# Substitutions in a minibinder against a Sphingomonas acetolactate synthase regulatory subunit

A proline at the start of a leucine-rich helix marks the site considered here on the acetolactate synthase regulatory subunit from Sphingomonas. Strands run beside this helix, and several arginines lie around the site.

Target sequence: MTNTDSRPARPGRSRTNPRPIKTPRGDLVLLEVAADDCPQVLLRVLGLVSRDGSIPVTIKASRIDAGIAIAIELDGASSVAGERIAARVAGTPTVREVRLAGRRIA

Starting minibinder, 93 residues: SIIDEIDELRDRLMEIGERFPTEDVEEYKSEADSVFDEWSRVIDRVKRLRESAGGSSSERLSDLLDKIEDIKEAYEALFEFQIEYYEEMAASQ

Computed backbone of the complex, before any changes:
């Protein structure tokens, strides 16, 4: 897979650089969320992820058209837990789209 | 229990985070730091329990420590990121 974005779609600053939280201990699962630019959305998503015992290793956020894109790499998520997390995130009012390991959940 | 205490601290962080954005960012940071200080004290208590435990109990406490330390670090990083991200948005106007 080549670089997915050679230039942001919007003028302005990009915040795509990851901020590592923890060194991974196992395989990572990528959770991708597109949401309204609600100031609390990052904390809400982390809260849902944390309650299922998954460990976020990196969190990336960037501005997209009228919203925010969030990418979280999770360590220790089982396939069942990942699906459950994605479904809970998709049920959040400010969330527009959720992908898990590249597959659209909602 | 230890898990219940961590869940309560998590809930308090979520309540604090629901008030963001705020005109008083320093008070916001201070409120979050108070919760993180309490979280550190729980970690210290679990470390002391591990020192007195043997065998499989000590191993389970080590696994618990890894988990609660990782979750704390994730919330610390996220609060810092949230503030930086939205302060930069405000400054750009």

All structures and changes in binding described here are computed, and none is confirmed by measurement. Each candidate is made from the reference, meaning the best design so far, and every substitution is in the binder.

## 1. K to A at position 67

The candidate with K to A at position 67, in helix 3, is predicted to bind about as well as the starting design. Neither can be placed reliably on the target, so there are no contacts to compare. The starting design remains the reference.

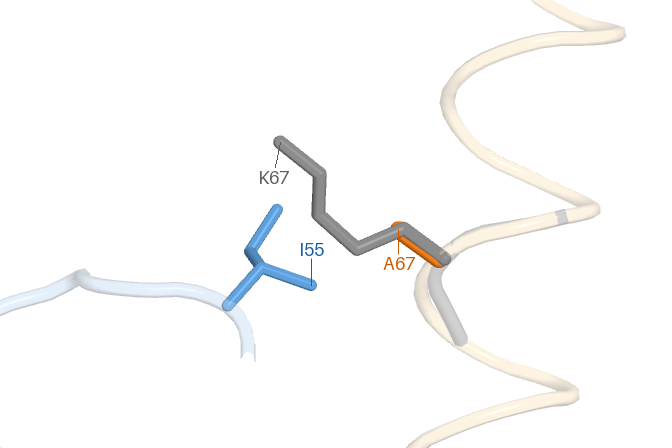
K to A at position 67 near target I55, with the old binder laid onto the new pose, the old side chain in gray, the new one in orange and the target in blue. The close-ups each come from a single predicted structure, whose polar contacts are dashed; a bond that most other predictions lack is treated as absent in the text.

## 2. E to P at position 80

Relative to the reference, E to P at position 80, in helix 3, probably leaves predicted binding unchanged. Proline usually disrupts a helix, but any such cost may be hidden while neither design has a defined binding mode. The substitution is not kept.

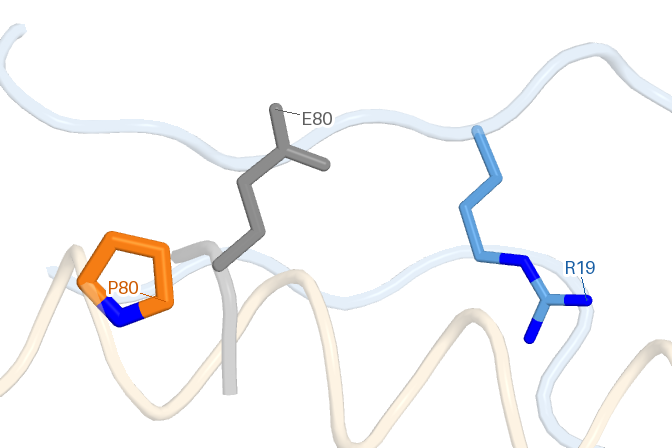
E to P at position 80, shown with target R19.

## 3. P to D at position 21 and M to Y at position 89

It seems from the modelling that P to D at loop position 21, with M to Y at position 89 in helix 3, gives binding about as strong as the reference's. The binder's placement is still uncertain, and neither substitution is carried forward.

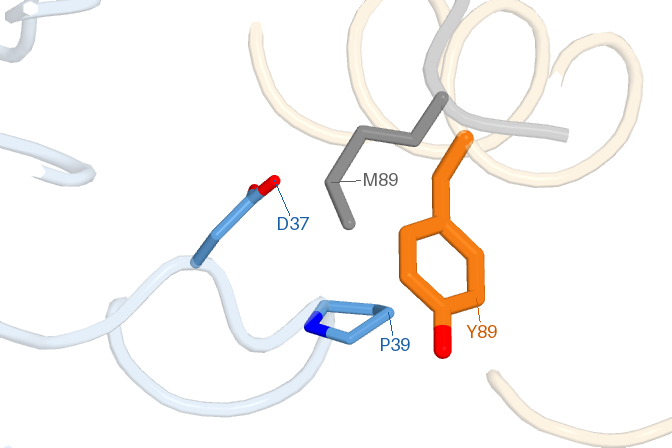
M to Y at position 89 near target D37 and P39, with the old binder laid onto the new pose.

## 4. I to L at position 71 and Q to M at position 82

The candidate with I to L at position 71 and Q to M at position 82, both in helix 3, is predicted to bind far better. A defined binding mode now appears, with binder L71 against target P56 and binder M82 against target P39 and Q40.

Methionine plausibly suits the nonpolar proline ring better than glutamine does, and leucine favors a helix more than isoleucine does. Their contributions cannot be separated. This candidate becomes the reference.

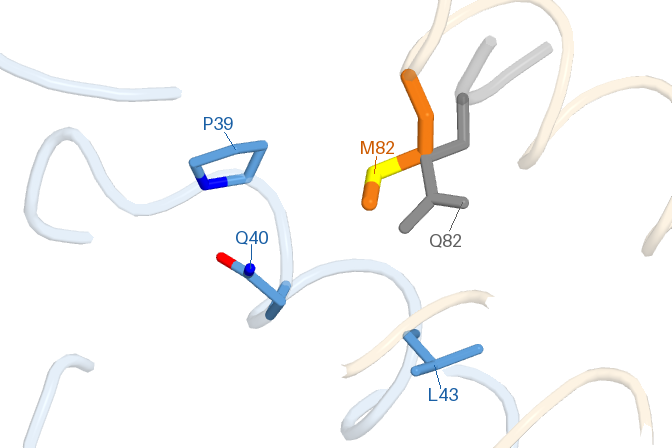
Q to M at position 82, shown with target P39, Q40 and L43.

## 5. E to S at position 18

Relative to the reference, E to S at position 18, in helix 1, is expected to bind worse. The glutamate lies against target L43 and forms a salt bridge with target R44. The serine instead has a backbone hydrogen bond to target Q40, as does binder G17, while binder R10 loses its hydrogen bond to target S50. The new bonds apparently do not repay these losses, and E18 stays.

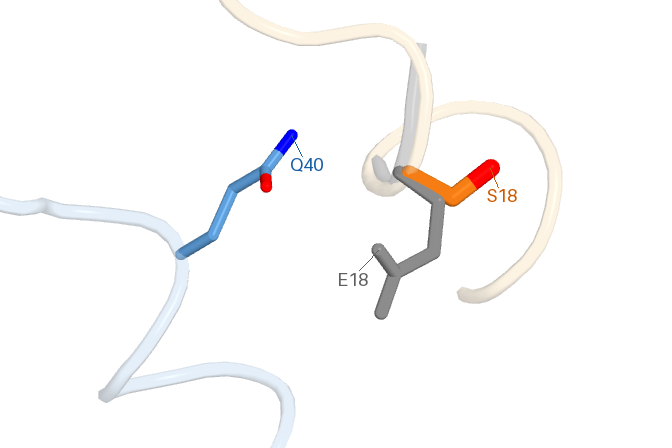
E to S at position 18 near target Q40, with the old binder laid onto the new pose.

## 6. D to L at position 70

The candidate with D to L at position 70, in helix 3, seems in the modelling to bind more strongly than the reference. Both side chains rest on target I55, and binder M82 now also reaches target L43. The likely benefit is that a nonpolar partner for the isoleucine replaces a carboxylate, which is costly to shield from water. This candidate becomes the reference.

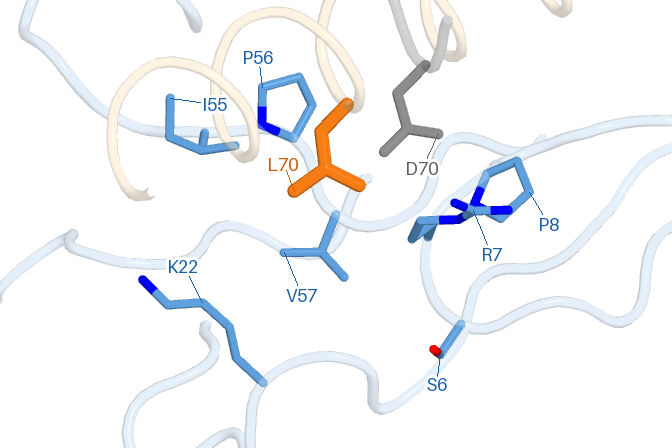
D to L at position 70, with target residues including K22, I55, P56 and V57.

## 7. R to S at position 10 and L to A at position 71

With R to S at position 10 in helix 1 and L to A at position 71 in helix 3, the candidate is predicted to bind far worse. Binder R10 hydrogen-bonds to target S50 and binder L71 meets target P56, whereas neither shorter replacement holds a lasting contact. The binder shifts, and its F20 gains a backbone hydrogen bond to target Q40. Either truncation, or both, could be responsible, and neither is kept.

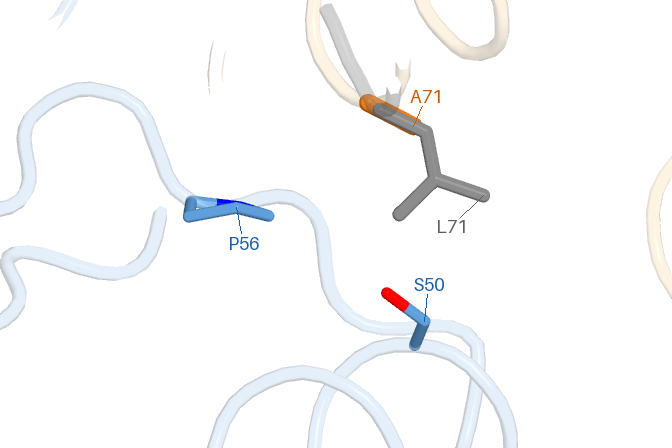
L to A at position 71, shown with target S50 and P56.

## 8. M to F at position 14 and I to Y at position 68

Relative to the reference, M to F at position 14 in helix 1, with I to Y at position 68 in helix 3, is expected to bind better. Binder M14 touches target L43, while F14 lies against target R44, where an aromatic ring may pair favorably with the positive charge. Position 68 has no persistent target contact in either form, although an indirect effect remains possible. Both substitutions enter the reference.

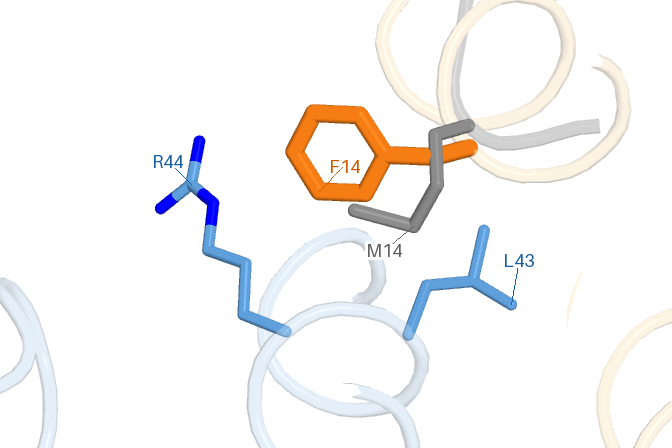
M to F at position 14, shown with target L43 and R44.

## 9. F to D at position 81

It seems that F to D at position 81, in helix 3, makes predicted binding far weaker than the reference's. The phenylalanine sits between the target's helix and strands, against L42, A61, S62, R63 and I68. With aspartate, the binder can no longer be placed reliably. A small charged group is presumably a poor fit for this largely nonpolar pocket, and F81 stays.

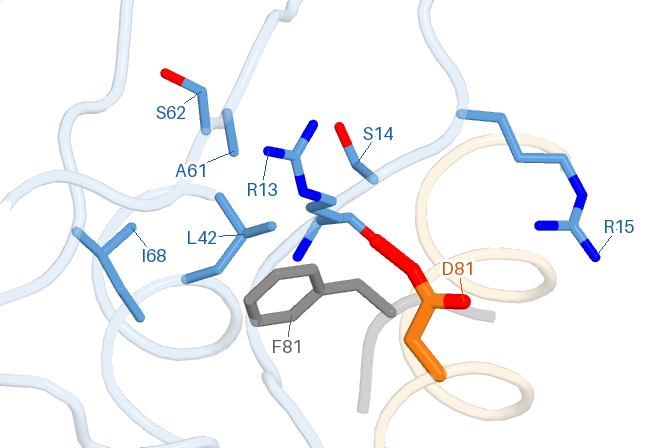
F to D at position 81, with target residues including L42, A61, S62 and I68.

## 10. F to E at position 81

The candidate with F to E at position 81 is predicted to bind far worse. The glutamate gives up the ring's pocket contacts and lies against target R15, forming a salt bridge. As the binder shifts, its F14, F20 and L70 gain contacts with target L43, P39 and K22, respectively. Its Y86 leaves target P39, and its E88 loses a salt bridge to target R63.

A new charge pair apparently cannot replace the buried ring. The reference is unchanged.

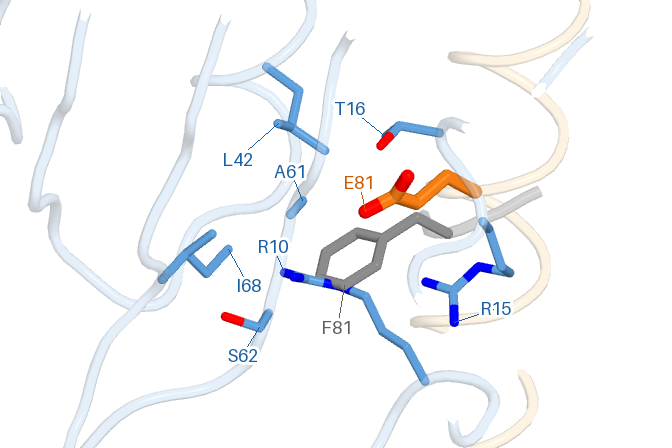
F to E at position 81, with target residues including R15, L42, A61 and I68.

## 11. E to D at position 84

Relative to the reference, E to D at position 84, in helix 3, probably makes no difference to predicted binding. Neither acid engages the target consistently, which may explain the tolerance. Binder R10 comes close to the like-charged target R51 without an evident net penalty. The substitution is not kept.

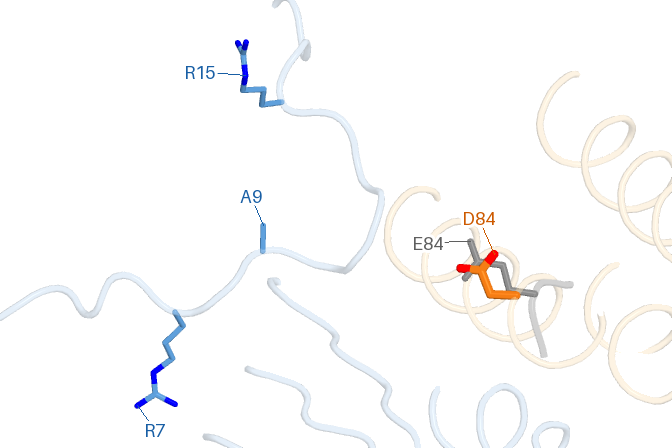
E to D at position 84, shown with target R7, A9 and R15.

## 12. G to I at position 17 and E to Q at position 84

It seems from the modelling that G to I at position 17 in helix 1, with E to Q at position 84 in helix 3, binds far less strongly than the reference. The glycine only grazes target Q40 and L43. The isoleucine presses on both and has a backbone hydrogen bond to Q40, but binder E18, L70 and A74 lose their packing against target Q40, I55 and L46, respectively.

The added bulk may prop the interface open. Position 84 still has no stable contact, though losing its charge could matter against an arginine-rich target. Neither substitution is kept.

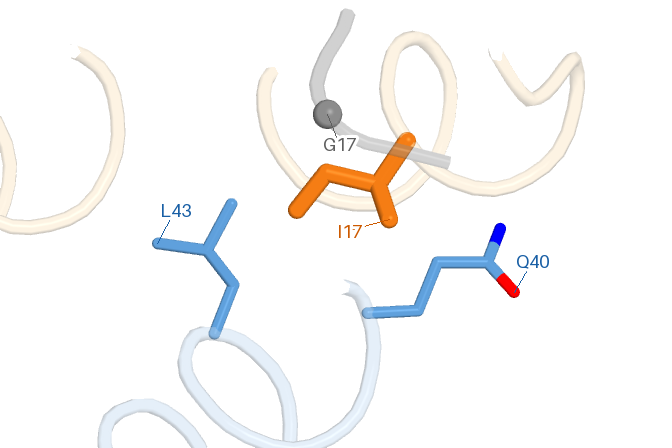
G to I at position 17, shown with target Q40 and L43.

## 13. L to G at position 13

The candidate with L to G at position 13, in helix 1, is predicted to bind far worse. Both residues only brush target L43, and binder L70 gains a contact with target I21, so the contacts do not explain the result. Glycine may destabilize the helix or the binder's own core. L13 stays.

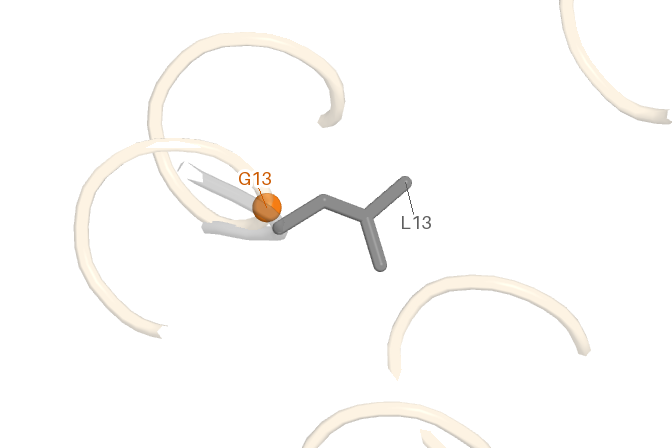
L to G at position 13, with no target residue close enough to be drawn.

## 14. A to F at position 74 and F to D at position 81

Relative to the reference, A to F at position 74 with F to D at position 81, both in helix 3, is expected to bind far worse. In the reference, binder A74 meets target L46 and binder F81 fills its pocket, whereas the candidate has no dependable placement. Aspartate alone has this effect in candidate 9, so F74 offers no evident rescue and its own effect is unknown. Neither substitution is kept.

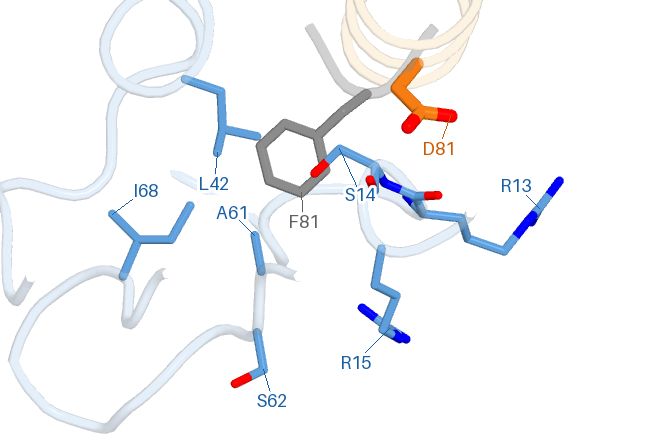
F to D at position 81 in the double substitution, with target residues including L42, A61, S62 and I68.

## 15. D to Q at position 63 and Y to E at position 85

It seems that D to Q at position 63 with Y to E at position 85, both in helix 3, makes computed binding far weaker than the reference's. Position 63 has no sustained contact in either design. Binder Y85 hydrogen-bonds to target D37 and lies against target D37, P39 and R63, while E85 offers only a salt bridge to R63. Binder L71, F81 and Y86 lose contact with target P56, R63 and P39, respectively, although binder F20 reaches P39.

Loss of the tyrosine is the likelier cause, but it is not tested alone. The reference is unchanged.

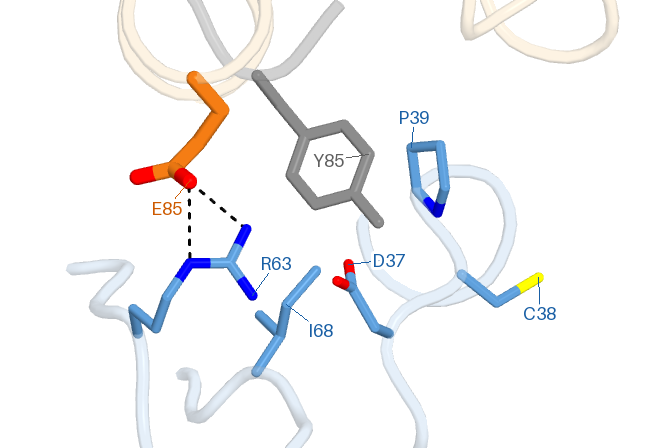
Y to E at position 85, with target residues including D37, P39 and R63.

## 16. L to V at position 78

The candidate with L to V at position 78, in helix 3, is predicted to bind better. The leucine contacts target L42, L46 and I59, while the valine contacts L42, L43 and L46, all on the target helix. Binder F14 gains target L43, as binder E18 and F79 lose their packing against target Q40 and L43, respectively. The shorter nonpolar side chain may let the helices fit together more snugly. This candidate becomes the reference.

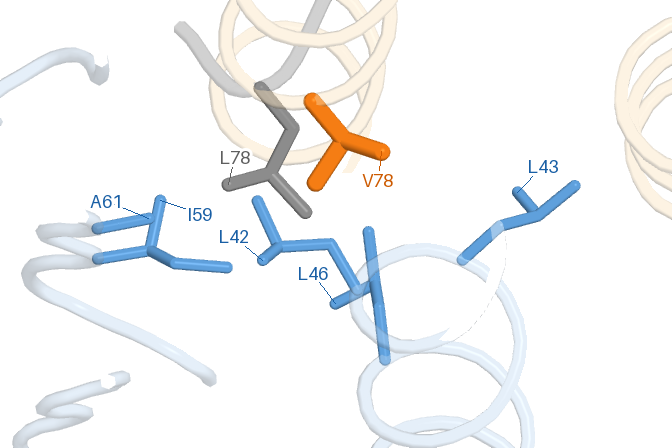
L to V at position 78, with target residues including L42, L43, L46 and I59.

## 17. F to M at position 20 and W to F at position 39

Relative to the reference, F to M at loop position 20, with W to F at position 39 in helix 2, is expected to bind about the same. Before and after, position 20 only skims target Q40 and position 39 has no regular target contact. Binder L71 loses its contact with target P56 at no clear cost. Both positions appear peripheral to the interface, and neither substitution is kept.

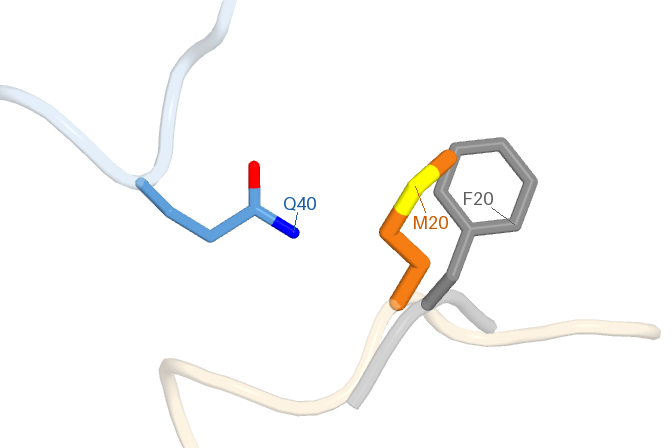
F to M at position 20, shown with target Q40.

## 18. Y to F at position 86

It seems from the modelling that the candidate with Y to F at position 86, in helix 3, binds about as strongly as the reference. Both rings rest on target P39. The tyrosine's hydrogen bond to target Q40 disappears, while binder F20 settles against Q40. The hydroxyl may be dispensable, or the new contact may offset its loss. Y86 stays.

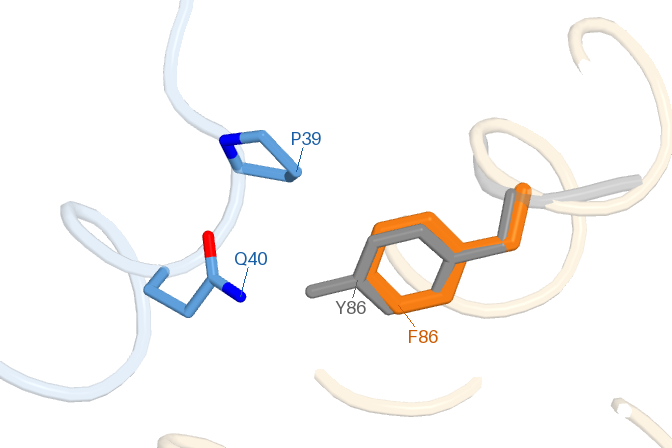
Y to F at position 86, shown with target P39 and Q40.

## The resulting design

Candidate 16 is the best design overall, with a confidently modelled interface and far better predicted binding than the start. It carries M to F at position 14, I to Y at position 68, D to L at position 70, I to L at position 71, L to V at position 78 and Q to M at position 82.

Final sequence: SIIDEIDELRDRLFEIGERFPTEDVEEYKSEADSVFDEWSRVIDRVKRLRESAGGSSSERLSDLLDKYELLKEAYEAVFEFMIEYYEEMAASQ

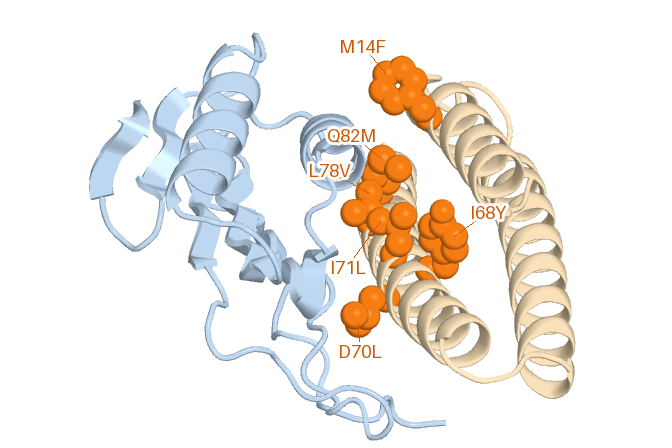
The whole final complex, with the target in pale blue, the binder in pale orange and the side chains that differ from the start as orange spheres.

## What the predictions favor against this target

The predictions favor a nonpolar face along binder helix 3. Binder L70 and L71 cover target I55 and P56, binder A74, Y75 and the compact V78 meet the leucines of the target helix, and binder M82 spans target P39 and L43. The clearest single preference is for phenylalanine over an acid at position 81, in the pocket around target L42, A61 and I68. Aromatic rings at positions 85 and 86 flank target P39, with Y85 also hydrogen-bonding to target D37 and either tyrosine or phenylalanine serving at 86.

Helix 1 adds the F14 ring against target L43, an E18 salt bridge to target R44 and an R10 hydrogen bond to target S50. In the final model, binder D63, E80 and E88 pair with target K22, R13 and R63, respectively, although the value of these pairs is not isolated.

The predictions disfavor acids at position 81, serine at 18 and glycine at 13. On the less direct evidence of paired substitutions, they also disfavor bulk at 17, glutamate at 85 and shortened side chains at 10 and 71. Overall, they favor close nonpolar packing in the center of the site, with complementary charges around its edge.